The target is a transcriptional regulator from Corynebacterium matruchotii.

Target sequence: MSTREWFTNLPGSPSIKWAAETSGVDRDTISRQLKHDQLSAEIVIKLCQALGKSPVDGLVKTGHIVPEDFNGAGIIGALQRATNQQIITEAGRRMENGKTI

Starting antibody Fv, with heavy (H:) and light (L:) chains each numbered sequentially: VH: QVQLQQPGAELVKPGASVKLSCKASGYTFTSYFMHWVKQRPGRGLEWIGRINPSNGITAYNEKFKSKATLQVDKPSSTAYMQLSSLTSEDSAVYYCARSELENPFHLDYWGQGTTLTVSS VL: QAVVTQESALTTSPGETVTLTCRSSTGAVTERNEPNWVQEKPDHLFTGLIGGKFNRTPGVPARFSGSLIGDKAALTITGGQTEDEAIYFCALVYDMVFVFGGGTKLTVL

Nothing here is measured: every structure and every effect on binding is a computational prediction.

## Design 1: H:F33V

What H:F33V does, basically, is leave predicted binding where it was. In CDR-H1, the phenylalanine rests against L51 of the target, whose residues carry no prefix. The shorter valine makes no lasting contact, so the ring apparently contributes little. The starting antibody remains our template, the best design so far.

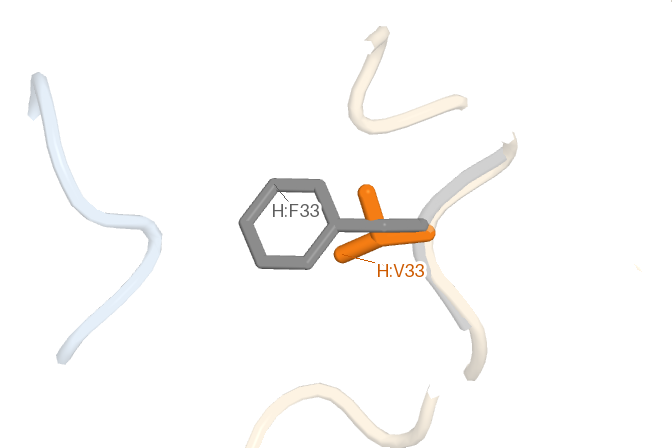
H:F33V, with the old side chain in gray and the new in orange; target residues would be blue, but none is near enough to draw. Each close-up shows one of several predicted models, with close polar atoms joined by dashes; some don't hold up in repeat predictions, and the text doesn't count them.

## Design 2: H:P104R and L:D95Y

H:P104R with L:D95Y, against the template, is predicted to be far worse. The CDR-H3 proline sits against P11, while the CDR-L3 aspartate hydrogen-bonds to the backbone and side chain of S15. The mutant cannot be placed reliably. Both replacements are bulky and may not fit, but we cannot separate their effects. We keep neither.

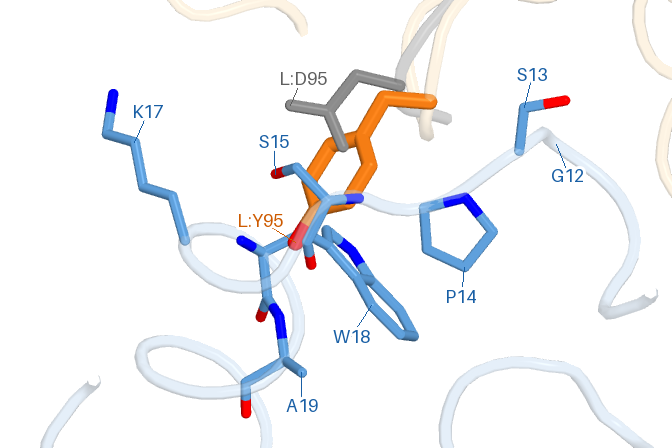
L:D95Y laid onto the earlier pose, beside target residues G12 to S15, K17, W18 and A19.

## Design 3: H:L101T and L:E34F

The verdict on H:L101T with L:E34F is much weaker predicted binding. H:L101, in CDR-H3, only grazes L51 and G52, whereas L:E34, in CDR-L1, lies against P11. No dependable pose emerges. A rigid ring may crowd P11, though the threonine could also be responsible. The template stands.

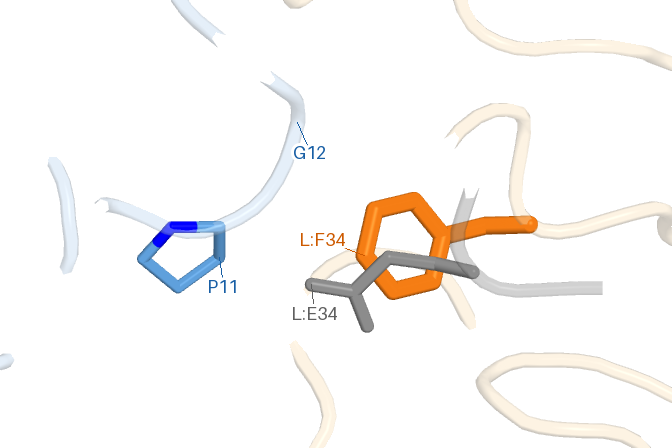
L:E34F with target residues P11 and G12.

## Design 4: L:D95N and L:M96S

What L:D95N and L:M96S do together is sharply reduce predicted binding. Both original residues make backbone hydrogen bonds with G12, and the methionine also nestles against G12, P14, W18 and L51. The mutant's position is uncertain. Serine probably leaves that hydrophobic patch uncovered, and asparagine may hold S15 less well than a carboxylate. Both are dropped.

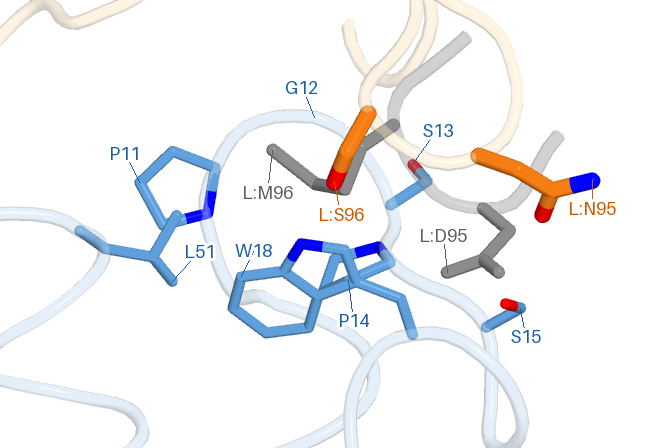
L:D95N and L:M96S near target residues P11 to S15, W18 and L51.

## Design 5: L:V93K

Set L:V93K against the template, and the prediction is worse. This CDR-L3 valine lies against G12, and with lysine the model settles on no clear pose. Glycine lets a partner come right up to the backbone, so a long, charged side chain plausibly has no room. The valine stays.

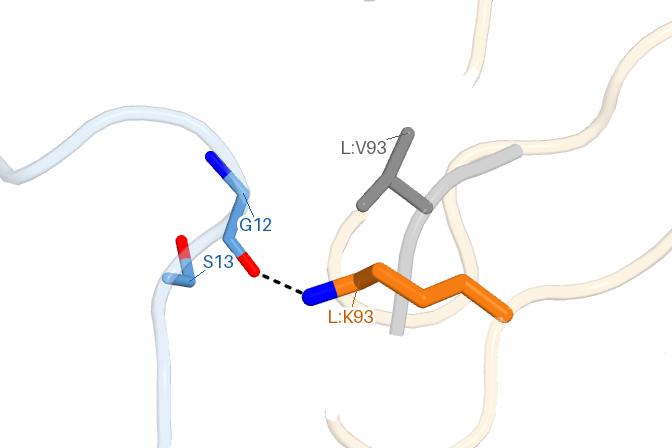
L:V93K beside target residues G12 and S13.

## Design 6: H:F105L and L:V93N

The verdict on H:F105L with L:V93N is essentially unchanged predicted binding. The compact asparagine still touches G12, but leucine gives up the CDR-H3 phenylalanine's contacts with P11 and G12. Backbone hydrogen bonds also vanish, from L:R32 to S13 and from L:D95 and L:M96 to G12. The contacts do not explain why this costs so little. We keep the template.

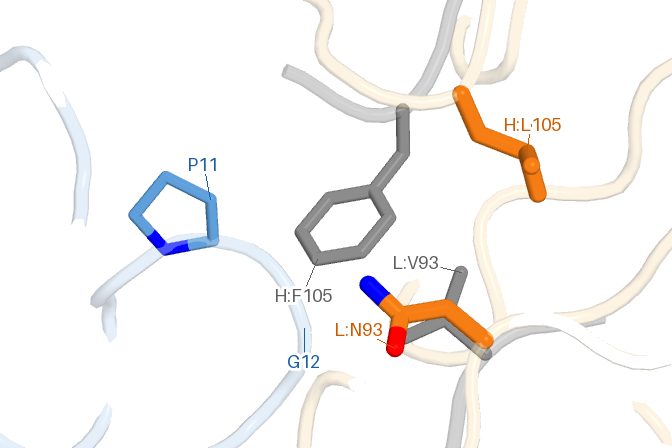
H:F105L and L:V93N around target residues P11 and G12.

## Design 7: H:N52G and L:E34G

What H:N52G and L:E34G do, basically, is cut predicted binding severely. The CDR-H2 asparagine only brushes Q49 and G52, and the glutamate supports P11. With glycines, there is no trustworthy pose. Removing side chains takes away surface and can loosen loops, which might matter at either site. Neither mutation goes forward.

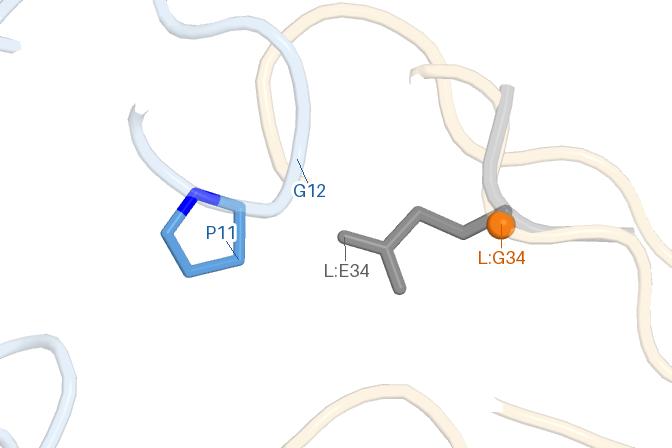
L:E34G laid onto the earlier pose, near target residues P11 and G12.

## Design 8: H:G56D and H:E100L

H:G56D plus H:E100L, compared with the template, is predicted to be about equivalent. Position H:56, in CDR-H2, makes no persistent target contact before or after. In CDR-H3, the glutamate has none either, and leucine just skims N97. These sites seem peripheral, and the template is unchanged.

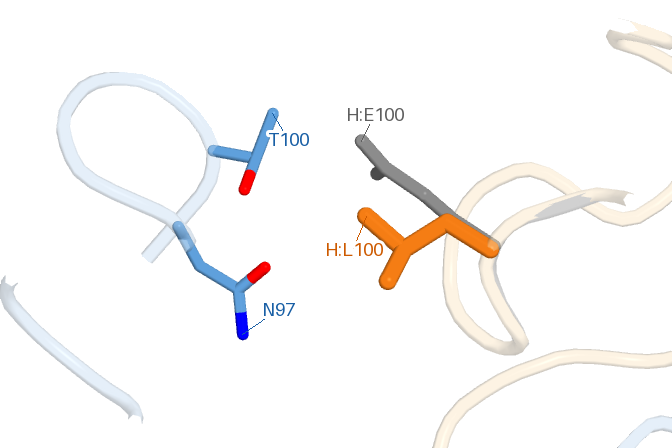
H:E100L with target residues N97 and T100.

## Design 9: L:R32H

The verdict on L:R32H is little change in predicted binding. The CDR-L1 arginine hydrogen-bonds to the T8 backbone; histidine rests on N9 instead. The bond from this residue's own backbone to S13 survives, while H:I57 loses touch with A50. It looks like a roughly even trade, and arginine stays.

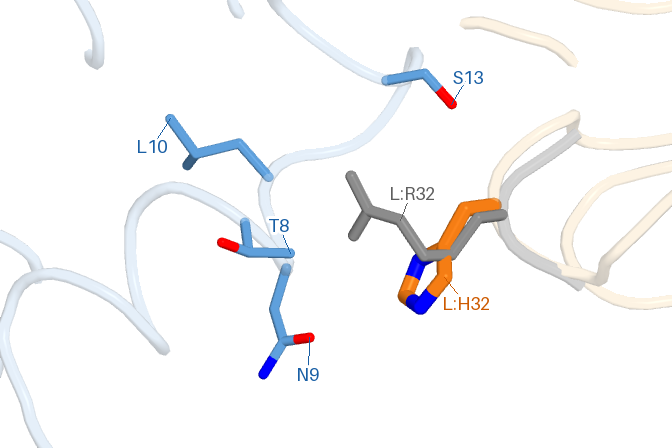
L:R32H among target residues T8, N9, L10 and S13.

## Design 10: H:E102Y and H:P104K

What H:E102Y and H:P104K do is lower predicted binding a great deal. The CDR-H3 glutamate has no stable contact to lose, but the proline has P11. The model cannot place the mutant with confidence. As in design 2, a long cation replaces that proline, which suggests a poor fit, though neither design isolates it. We discard both.

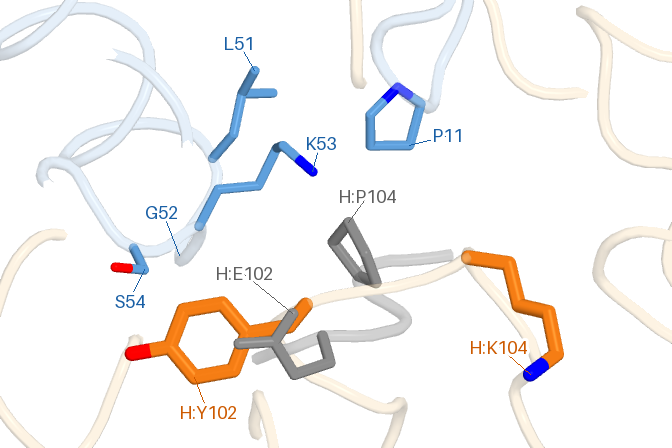
H:E102Y and H:P104K with target residues P11 and L51 to S54.

## Design 11: H:I57Y and L:M96V

For H:I57Y with L:M96V, the comparison reads: better predicted binding. In CDR-H2, tyrosine keeps the isoleucine's packing against Q49 and A50 and adds a hydrogen bond to Q49. Valine gives up L51 but retains G12, P14, W18 and the backbone bond, so a smaller hydrophobic residue seems sufficient here.

Meanwhile, L:R32 gains packing against N9 and hydrogen bonds to the N9 and L10 backbones. We cannot credit either mutation alone, and both enter the new template.

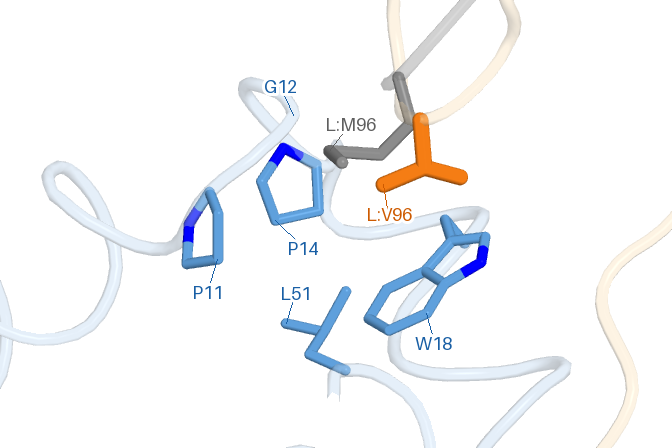
L:M96V facing target residues P11, G12, P14, W18 and L51.

## Design 12: H:L101S and H:E102K

The verdict on H:L101S with H:E102K is improved predicted binding. Serine grazes L51 and G52 just as leucine does. The glutamate has a marginal contact with K99 in this template, and lysine has no lasting partner. Direct contacts do not account for the gain; a change in CDR-H3 shape is only a guess. Both mutations join the template.

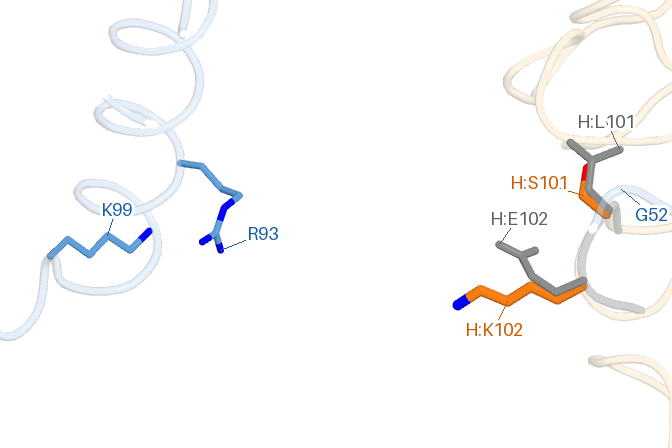
H:L101S and H:E102K with target residues G52, R93 and K99.

## Design 13: H:P104T and H:F105Y

What H:P104T and H:F105Y do, basically, is weaken predicted binding. Threonine hardly reaches P11, where proline sits snugly. Tyrosine keeps P11 and G12 but loses L51, which the phenylalanine touches in this template. L:E34 gains a hydrogen bond to the G12 backbone, apparently too little to offset the lost packing. We keep proline and phenylalanine.

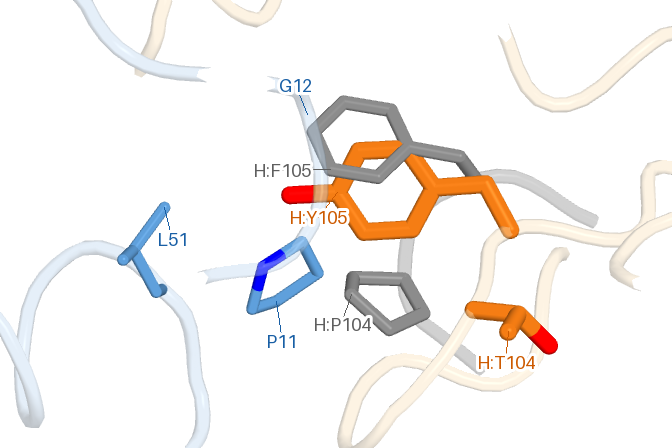
H:P104T and H:F105Y beside target residues P11, G12 and L51.

## Design 14: L:R32K and L:V93R

L:R32K with L:V93R, relative to the template, is predicted to be far worse, and its pose is unresolved. L:R32 now bonds to the backbones of T8, N9 and L10, a spread that lysine's single amino group may not cover. Arginine at L:93 puts a long cation beside G12, echoing design 5. Either could hurt, and neither is kept.

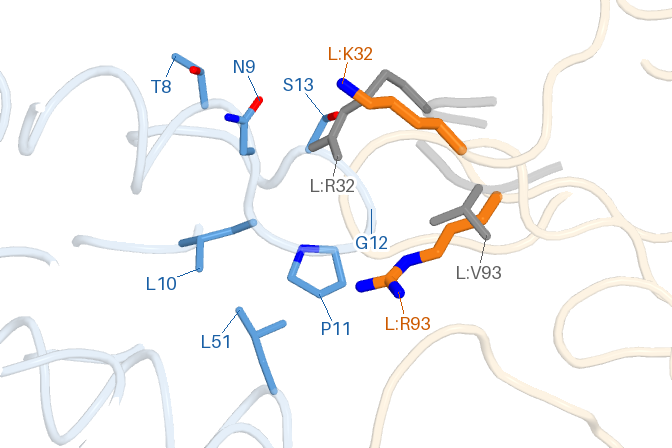
L:R32K and L:V93R near target residues T8 to S13 and L51.

## Design 15: L:R32N

The verdict on L:R32N is reduced predicted binding. The backbone bond to S13 remains, but the bonds to T8, N9 and L10 go, along with the packing on N9. Asparagine seems too short to engage that stretch. Histidine, tolerated in the earlier template, at least reaches N9. We retain arginine.

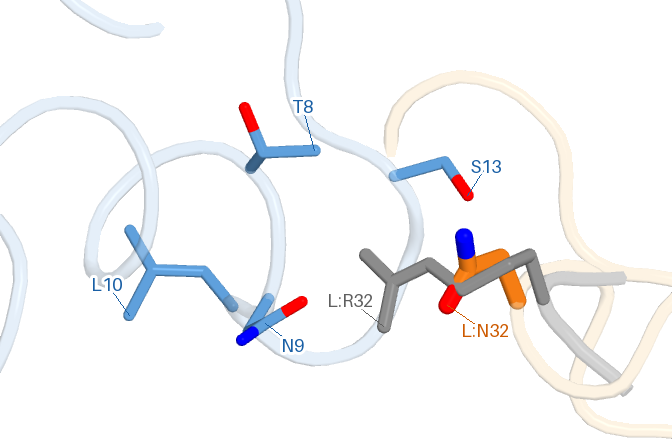
L:R32N with target residues T8, N9, L10 and S13.

## Design 16: H:N52Y

What H:N52Y does, basically, is boost predicted binding by a large margin. Where asparagine only brushes Q49 and G52, tyrosine lies against G52. A flat ring suits the exposed backbone of a glycine, and probably fills space that asparagine leaves open. Elsewhere, L:E34 gains a hydrogen bond to the G12 backbone, and H:Y57 stops packing against Q49. This becomes the template.

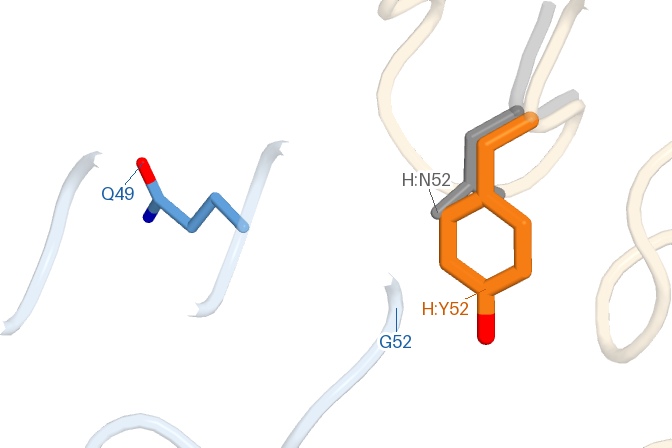
H:N52Y with target residues Q49 and G52.

## What the target wants

Design 16 is the best overall, carrying H:N52Y, H:I57Y, H:L101S, H:E102K and L:M96V. Its modelled interface is confident, and it is predicted to bind far better than the starting antibody.

Final sequence: VH: QVQLQQPGAELVKPGASVKLSCKASGYTFTSYFMHWVKQRPGRGLEWIGRIYPSNGYTAYNEKFKSKATLQVDKPSSTAYMQLSSLTSEDSAVYYCARSESKNPFHLDYWGQGTTLTVSS VL: QAVVTQESALTTSPGETVTLTCRSSTGAVTERNEPNWVQEKPDHLFTGLIGGKFNRTPGVPARFSGSLIGDKAALTITGGQTEDEAIYFCALVYDVVFVFGGGTKLTVL

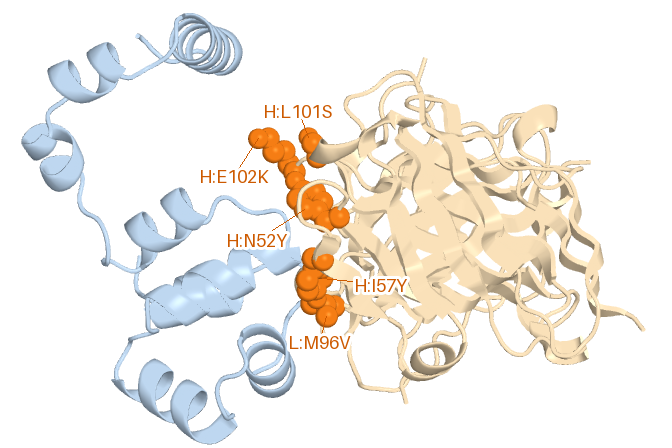
The final complex, with the target in pale blue, the binder in pale orange and the side chains changed from the start as orange spheres.

The predictions favor a binder that holds two neighboring surfaces. The first runs from T8 through the P11 to S15 loop and on to W18, and much of it is recognized through its backbone. Here the favored residues are arginine at L:32 to reach T8 and L10, glutamate at L:34 to bond with G12, and aspartate at L:95 to hold S15. Close packing completes the fit: a compact residue at L:93 against G12, a hydrophobic one such as valine at L:96 against P14 and W18, and H:P104 and H:F105 over P11.

The second is the helix end from Q49 to G52, where the predictions favor aromatic rings. Tyrosine at H:52, covering G52, is the clearest single gain. H:Y57 rests on A50, H:N55 bonds to the Q49 backbone, and H:F105 and the more dispensable H:F33 touch L51. Serine at H:101 and lysine at H:102 are favored as a pair, for reasons the contacts leave open.

The predictions argue against long, positively charged residues at L:93 and against shortening L:32 to asparagine. With less certainty, because these mutations come in pairs, they also discourage replacing H:P104, L:E34 or L:D95, stripping H:52 to glycine, or making L:96 small and polar.